Target, a DUF6036 domain-containing protein from Verrucomicrobiota: MTLIGSGALLWHAFQLGVTEPLPENSMDVDPITDSDEVARFCYEALIGSEFERIHGWHVNLMPALVMREFPCDWERRARVKNYGNLLVVAPSVEDLLIPKAKRNEPRDRIHAEWAKQHLLARGLK

Starting design, a 77-residue minibinder: MSERLRRLKEKVKKVGEEAIKDAASSGSYEGYSYFFPQEYARVARNEEELDRILEIYKKKYEENGVDFSPYEKILEQ

Modelled complex:
């Protein structure tokens, strides 16, 4: 399962111990998977689901084609974590900012600045 | 899986393909989560689940100011 978008930024934040809240959080997670079993769990967590009512966030299952917005070698920089029966892969923070810079809407700029300040500055100082 | 369900899934797949083209022409895939019902349709078990997916995505399009009429035409074919 590959994570992208602001949910992947938050996943990186968790791994780094960053507790600063993401401003303009859409309260969603954007997974990509070719597993019907994983996709079925994602369906049960879609917007308006019982899952969202209980947990306050939802899942937006994404097509693999969206990965074309990332550099062809993004996997070399990706973070990988094995949760037993689920392998989670996310592009690097730097790579996750590429689609946001391309779209460049106000929320994308807010998310990009937050990530630069709290996720990238920790590793660059 | 019934033939009716299979045909509806194919139409939803066509909606998603058209939505990908529209999102690509806007210059970013970041908004794709609101336009791509085909990934959920792949695992839908019946027509009721597909109808629920389509209703959710129609609302998402409307909330984002996107006219859903071209995609409804695909579903009606």
């Amino acid at each position: 399962m590959t994570l992208i978008g602001s949910g992947a930024l938050l996943w990186h934040a968790f791994q780094l111990g960053v507790t600063e809240p993401l401003p303009e959080n859409s309260m969603d997670v954007d997974p990509i998977t070719d597993s019907d079993e994983v996709a079925r769990f994602c369906y049960e967590a879609l917007i308006g689901s019982e899952f969202e009512r209980i947990h306050g966030w939802h899942v937006n299952l994404m097509p693999a084609l969206v990965m074309r917005e990332f550099p062809c070698d993004w996997e070399r920089r990706a973070r990988v974590k094995n949760y037993g029966n689920l392998l989670v892969v996310a592009p690097s923070v730097e790579d996750l900012l590429i689609p946001k810079a391309k779209r460049n809407e106000p929320r994308d700029r807010i998310h990009a600045e937050w990530a630069k300040q709290h996720l990238l500055a920790r590793g660059l100082k | 899986m019934s033939e009716r369900l299979r045909r509806l899934k194919e139409k939803v797949k066509k909606v998603g393909e058209e939505a990908i083209k529209d999102a690509a022409s806007s210059g970013s895939y970041e908004g794709y989560s609101y336009f791509f019902p085909q990934e959920y349709a792949r695992v839908a078990r019946n027509e009721e689940e597909l109808d629920r997916i389509l209703e959710i995505y129609k609302k998402k399009y409307e909330e984002n100011g996107v006219d859903f009429s071209p995609y409804e035409k695909i579903l009606e074919q």

The site on the target had a largely nonpolar middle, formed by Cys42, Tyr43, Leu46 and Leu61 and continuing across Met62, Pro63, Leu65 and Val66. Asp36 and Arg40 lay on one side, and Glu69, Lys102 and Arg103 on another. The binder met this surface with three helices and their connecting loops. All structures and binding outcomes here were computed, and none was measured.

The first variant was S28W/E39W/E49I. In the starting binder, Ser28 grazed the target's Glu69 and Arg103, Glu39 lay against Leu61 and Pro63, and Glu49 rested on Tyr43 while forming a salt bridge with Arg40. Predicted binding was greatly reduced. The complex could not be modelled reliably, but crowding by tryptophan and loss of the salt bridge were both plausible causes.

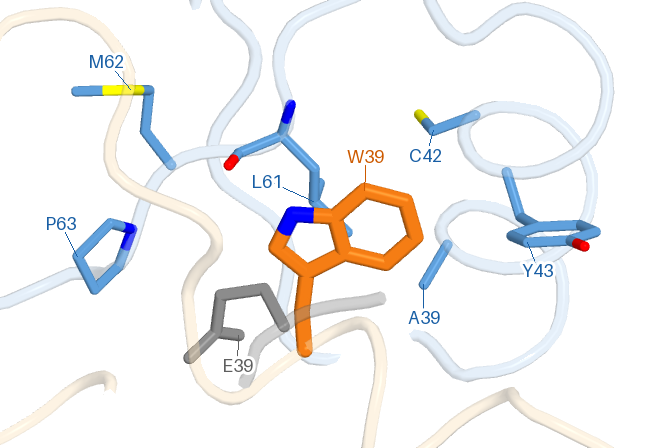
E39W laid onto the starting pose near target Leu61, Met62 and Pro63, with the old side chain gray, the new one orange and target residues blue. Only one of the repeated predictions is pictured each time, with dashes for its possible hydrogen bonds; some don't hold up in repeat predictions, and the text doesn't count them.

F36M/E49I/K60M changed binder Phe36, which covered target Met62 and Pro63, along with Glu49 and Lys60, which skimmed Ile47. This variant was a poorer predicted binder than the start. Met36 additionally reached Val66 and Met60 settled against Ile47, while Ile49 kept Tyr43 but could not pair with Arg40. The added nonpolar contact may not have repaid the lost charge pair.

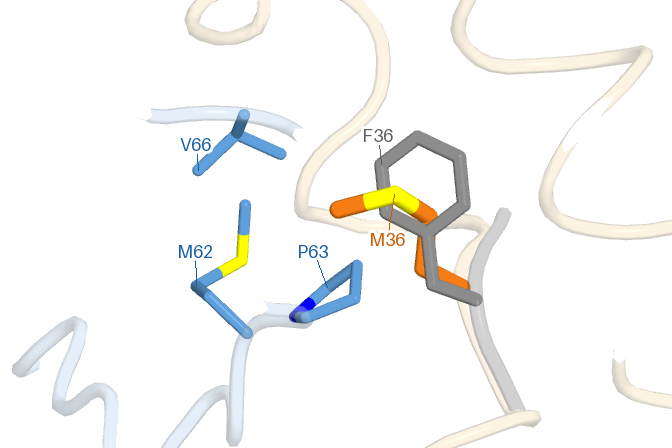
F36M beside target Met62, Pro63 and Val66.

In E30M/Y32W/R42H, the binder gave up Glu30, which touched target Arg103, the noncontacting Tyr32, and Arg42, which bonded to Asp36 and the Thr33 backbone. The combination was predicted to be neutral, so the start remained the running best. Met30 lay against Ile4, Met62, Val66 and Glu69, and Trp32 made no lasting contact. His42 still hydrogen-bonded to Asp36, perhaps preserving enough of arginine's role.

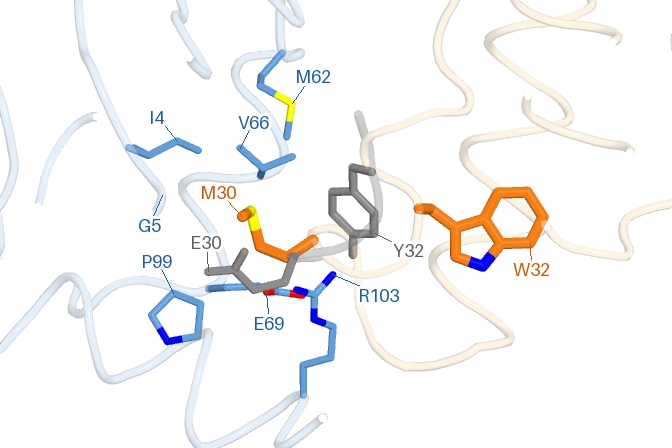
E30M and Y32W with target Ile4, Met62, Val66, Glu69 and Arg103.

I20L/Y32R/Y34F altered binder Ile20, seated on target Pro63 and Leu65, and two loop tyrosines without steady target contacts. Predicted binding improved, and this became the running best. Leu20 kept the same partners, Phe34 stayed off the target, and Arg32 came near the like-charged Arg103. Binder Glu30 gained a salt bridge with Lys100, so a shift in the loop may have helped, though no single mutation could be credited.

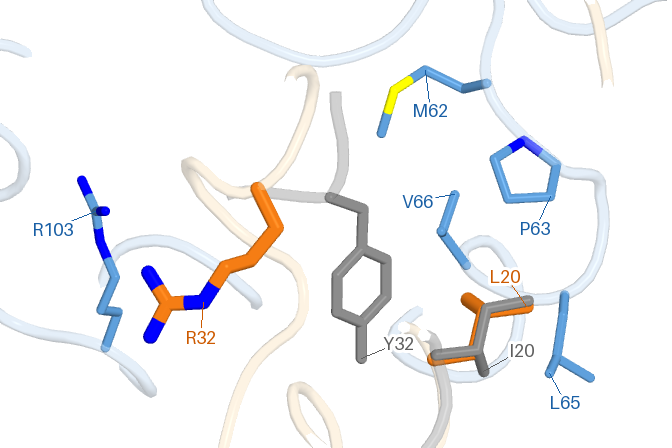
I20L and Y32R with target Pro63, Leu65 and Arg103.

Next came V12L/R45S/E49K. Binder Val12 was outside the interface, Arg45 leaned on target Arg40 despite their shared charge, and Glu49 paired with that same arginine. The result was expected to be a much weaker binder. Leu12 and Ser45 made no steady contact, Lys49 retained only Tyr43, and binder Val43 lost its backbone hydrogen bond to Arg40. Putting a positive charge in place of Arg40's acidic partner probably contributed.

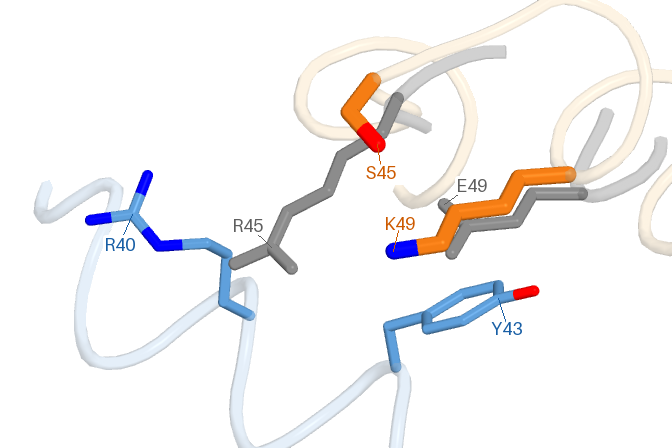
E49K and R45S near target Arg40 and Tyr43.

F34W/Y40I/R52K centred on binder Tyr40, which sat among target Cys42, Tyr43, Leu46 and Leu61 and hydrogen-bonded to nearby backbone. Phe34 had no regular partner, and Arg52 now only brushed Tyr43 and its neighbours. These mutations were predicted to boost binding and were carried forward. Ile40 kept all those packing partners without the hydrogen bonds, while Trp34 and Lys52 contributed little direct contact. A compact aliphatic side chain may have fitted this nonpolar hollow better.

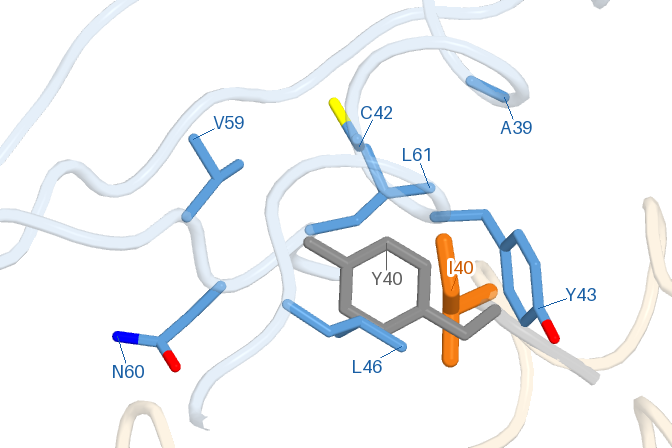
Y40I among target Cys42, Tyr43, Leu46 and Leu61.

F36L/R42K/A44W replaced the binder's ring over target Met62 and Pro63, the arginine paired with Asp36, and an alanine at the fringe of Arg40. It was predicted to be strongly deleterious. No dependable pose emerged, leaving open whether the smaller leucine, the different geometry of lysine or the bulky tryptophan was responsible.

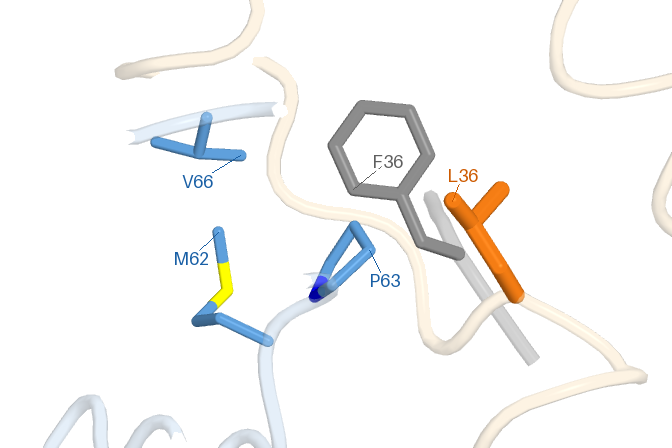
F36L near target Met62, Pro63 and Val66.

Before L20D/G27Q/E49A, binder Leu20 covered target Pro63 and Leu65, the Gly27 backbone bonded to Lys102, and Glu49 engaged Arg40 and Tyr43. Predicted binding fell sharply. Asp20 lost Pro63, Gln27 lost the hydrogen bond, and Ala49 scarcely reached Tyr43. Binder Val43 and Arg45 lost interactions with Arg40 as well. A carboxylate is costly to bury against nonpolar groups, and that likely compounded the missing salt bridge.

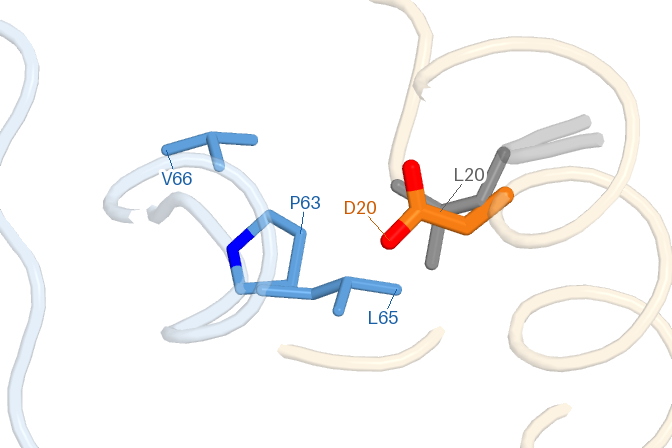
L20D beside target Pro63, Leu65 and Val66.

E30K/R42P/E49A targeted the binder's salt bridges from Glu30 to target Lys100, Arg42 to Asp36, and Glu49 to Arg40. This was a far poorer predicted binder, with no trustworthy placement on the target. Besides removing those pairs, it put a lysine near Lys100 and Arg103 and a proline in the second helix, which may have distorted it.

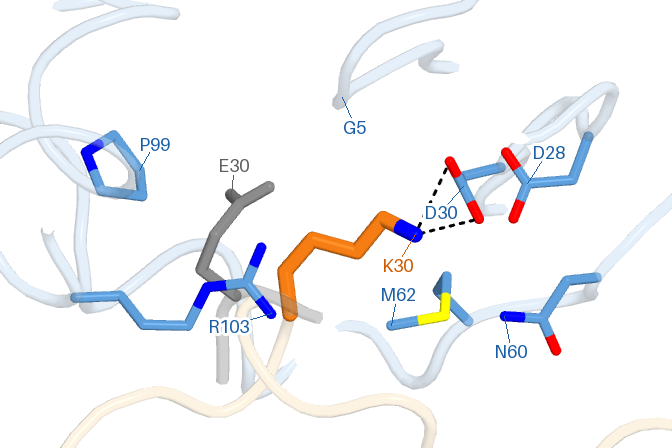
E30K with target Asp28, Asp30, Pro99 and Arg103.

A23S/R32A/I40Y changed two binder residues lacking steady contacts, along with Ile40 in the hollow beside target Leu46 and Leu61. It was predicted to diminish binding greatly. Tyr40 recovered hydrogen bonds to the Val59 and Leu61 backbone, while binder Glu30 and Lys60 lost theirs to Arg103 and Asn60. Ser23 and Ala32 stayed clear of the target. The result fitted a preference for isoleucine at 40, although Arg32 might also have mattered indirectly.

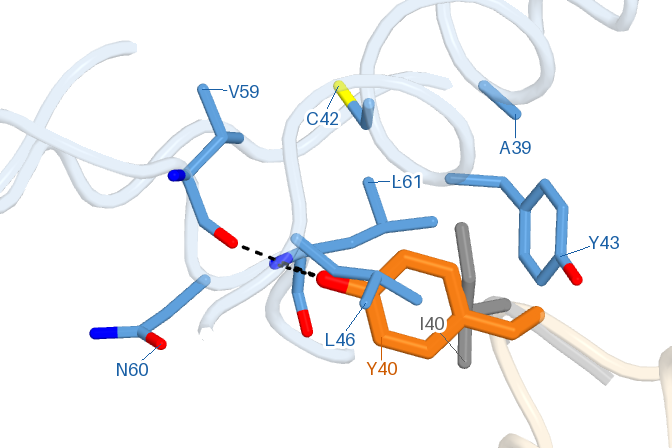
I40Y with target Tyr43, Leu46, Val59 and Leu61.

E30Y/S33Y/F36Y placed tyrosines along the binder's loop. Glu30 had touched target Pro99, Lys100 and Arg103, Ser33 had met Asn60 and Met62, and Phe36 had covered Met62 and Pro63. Predicted binding was essentially unchanged, and the running best stood. Tyr30 contacted Ile4, Pro99 and Arg103, Tyr33 disengaged, and Tyr36 extended to Val66. New packing may have offset the lost polar interactions, and the Lys100 salt bridge appeared dispensable.

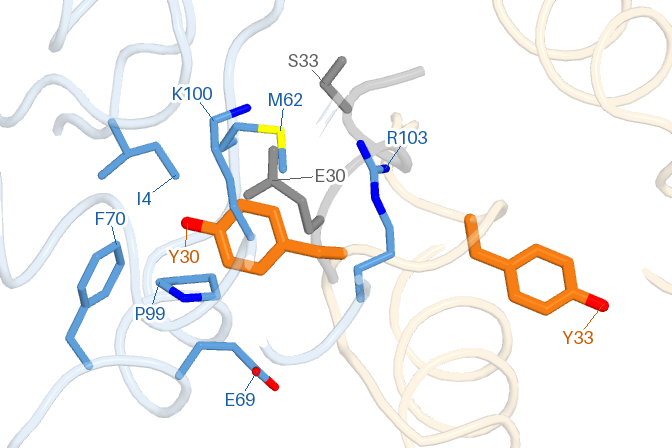
E30Y and S33Y with target Ile4, Met62, Pro99, Lys100 and Arg103.

A23S/K52N/Y57F involved peripheral binder residues: Ala23 had no steady contact, Lys52 grazed target Tyr43, and Tyr57 grazed Leu61. The set was predicted to be beneficial and became the running best. Asn52 hydrogen-bonded to Tyr43, while Ser23 and Phe57 stayed off the target. Binder Tyr29 gained Leu65 and Arg68, although the loop lost hydrogen bonds to Glu69 and Lys102. The short amide at 52 and the resettled loop could each have helped.

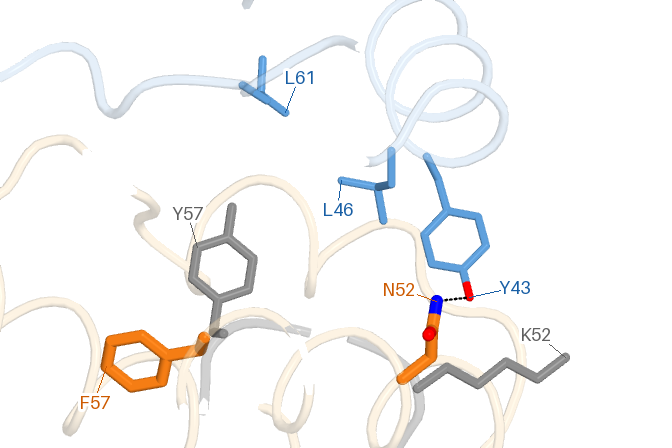
K52N and Y57F with target Tyr43, Leu46 and Leu61.

F36N/E39Y/I56E replaced binder Phe36 over target Met62 and Pro63, Glu39 beside Leu61 and Pro63, and Ile56 against Leu46 and Ile47. The variant was expected to bind far more weakly, and its pose was too uncertain to read. Asparagine and glutamate were probably poor covers for nonpolar surface, and tyrosine at 39, like tryptophan earlier, may have been too bulky.

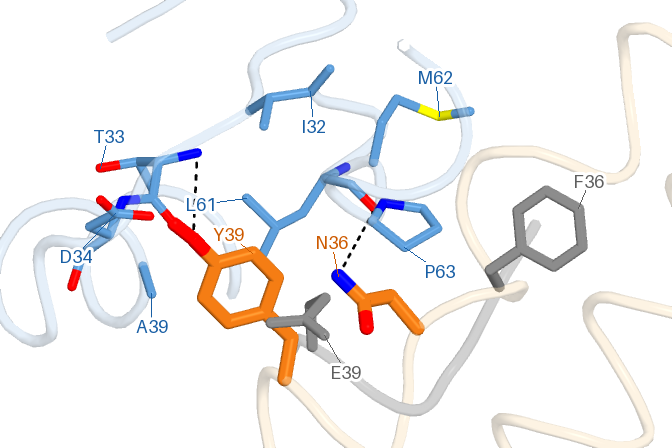
E39Y and F36N near target Leu61, Met62 and Pro63.

In Y29N/F35T/R42N, the outgoing binder residues were Tyr29, spread across target Leu65, Val66, Arg68 and Glu69, Phe35 on Leu46, and Arg42 paired with Asp36. Predicted binding was heavily reduced. Neither asparagine held a target contact, Thr35 only skimmed Asn60 and Leu61, and binder Phe36 lost Met62. The shorter side chains apparently could not span the gaps the originals had filled.

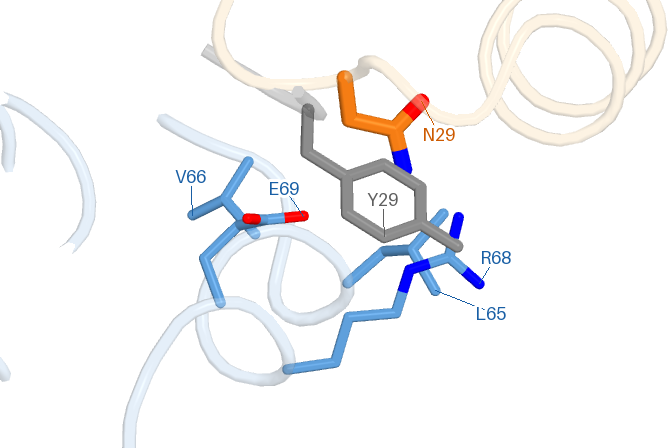
Y29N beside target Leu65, Val66, Arg68 and Glu69.

W34F/V43L/R45K exchanged binder Trp34, which grazed target Asn60, Val43, nestled among Asp36, Ala39 and Arg40, and Arg45, which lay along Arg40. It was predicted to be severely deleterious. Leu43 kept its backbone hydrogen bond to Arg40 but no longer packed against it, and the other two kept their contacts. Leucine may have fitted less snugly, but such modest changes did not explain the size of the drop.

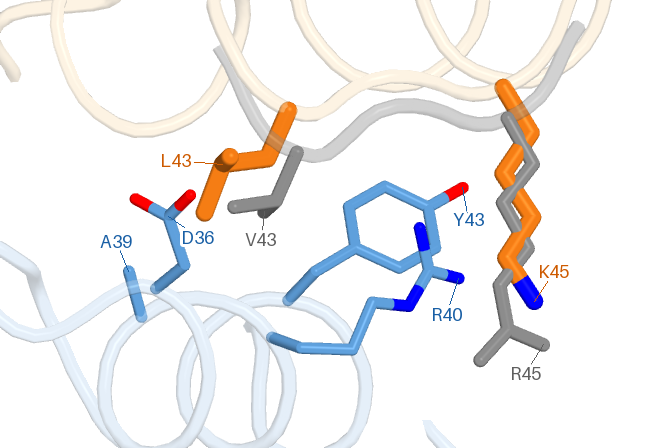
V43L and R45K with target Asp36, Ala39 and Arg40.

E30Y/F36W/I53V revisited binder Glu30, now touching target Pro99 and Arg103, and Phe36 over Met62 and Pro63, and shortened Ile53 beside Tyr43. The predicted effect was neutral, leaving the running best in place. Tyr30 met Val66, Pro99 and Arg103, while Trp36 and Val53 kept their predecessors' partners. Position 36 seemed to accommodate a larger ring.

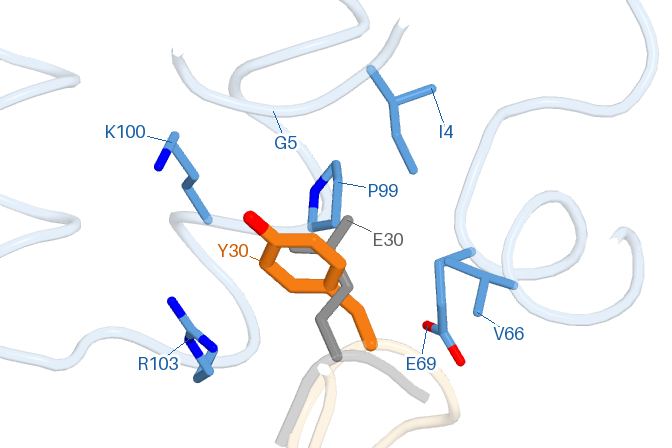
E30Y with target Val66, Pro99 and Arg103.

L20I/F36Y/I40Y acted on the nonpolar middle, where binder Leu20 met target Pro63 and Leu65, Phe36 met Met62 and Pro63, and Ile40 filled the hollow. This was expected to be a weaker binder. Each replacement kept those partners, and Tyr40 bonded to the Leu61 backbone, but the loop lost contacts with Pro99 and Lys102. Since Tyr36 had appeared in a neutral variant, the reversions at 20 and 40 were the likelier causes.

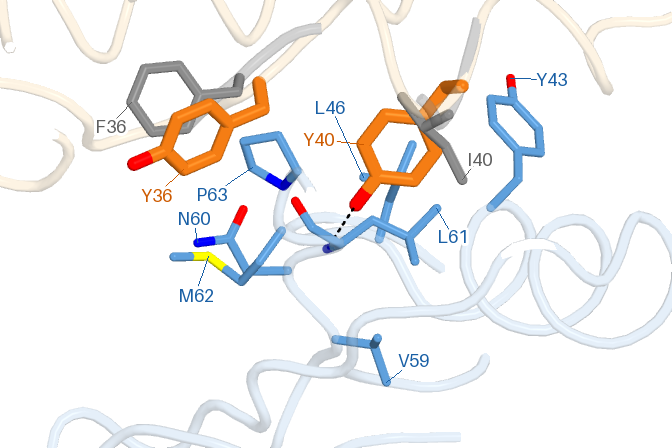
I40Y and F36Y with target Leu46, Leu61, Met62 and Pro63.

F35Y/E49D/N52R changed binder Phe35 on target Leu46, Glu49 with its bridge to Arg40, and Asn52, bonded to Tyr43. Predicted binding was much diminished. Tyr35 left Leu46 for His58 and Asn60, and binder Tyr29 lost several contacts. Asp49 and Arg52 both hydrogen-bonded to Tyr43, but the salt bridge was gone. Aspartate had the same charge as glutamate yet was probably too short to reach Arg40.

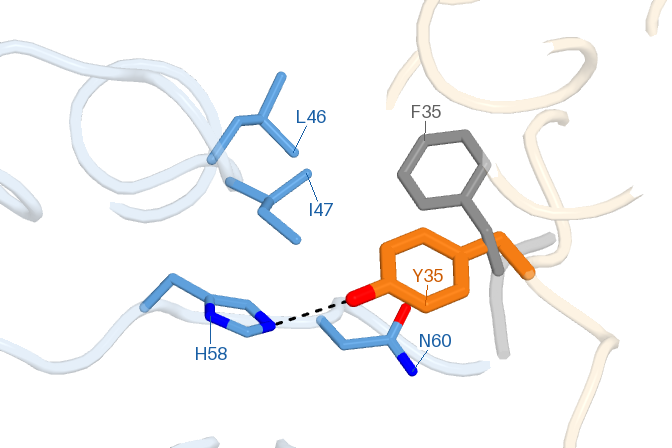
F35Y with target Leu46, His58 and Asn60.

The best design overall carried I20L/A23S/Y32R/Y34W/Y40I/R52N/Y57F relative to the start. It was a far better predicted binder, with a confidently modelled interface.

Its sequence: MSERLRRLKEKVKKVGEEALKDSASSGSYEGRSWFFPQEIARVARNEEELDNILEIFKKKYEENGVDFSPYEKILEQ

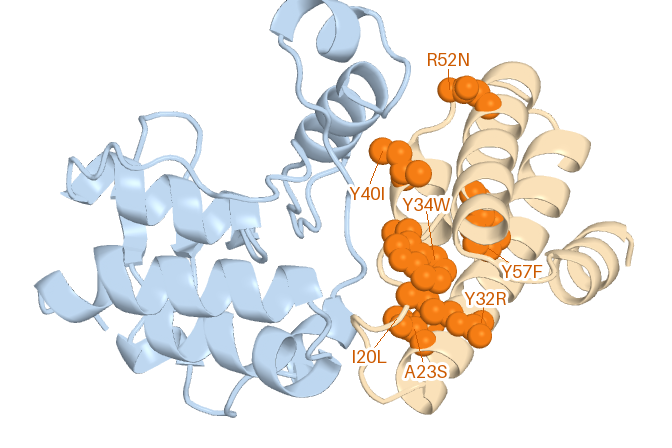
The whole final complex, with the target pale blue, the binder pale orange and side chains that differ from the start as orange spheres.

The predictions favored a binder that covered the target's nonpolar middle with well-fitted side chains, though mutations always came in groups and individual preferences remain inferences. Isoleucine at binder position 40 suited the Cys42, Tyr43, Leu46 and Leu61 hollow better than tyrosine, despite tyrosine's hydrogen bonds. The favored arrangement also had leucine at 20 on Pro63 and Leu65, an aromatic ring at 36 over Met62 and Pro63, Tyr29 across Leu65 and its neighbours, and Phe35 and Ile56 against Leu46.

At the edge, the predictions favored glutamate at binder position 49 to reach target Arg40, since every variant that replaced it fared worse. They also favored Val43 and Arg45 beside Arg40, arginine or possibly histidine at 42 for Asp36, and asparagine at 52 for Tyr43. Position 30 tolerated methionine or tyrosine. Changes to avoid, on this evidence, were large rings at 39, small polar or acidic residues at 20, 29, 35, 36 or 56, and lysine at 30 or 49, near the target's positive charges.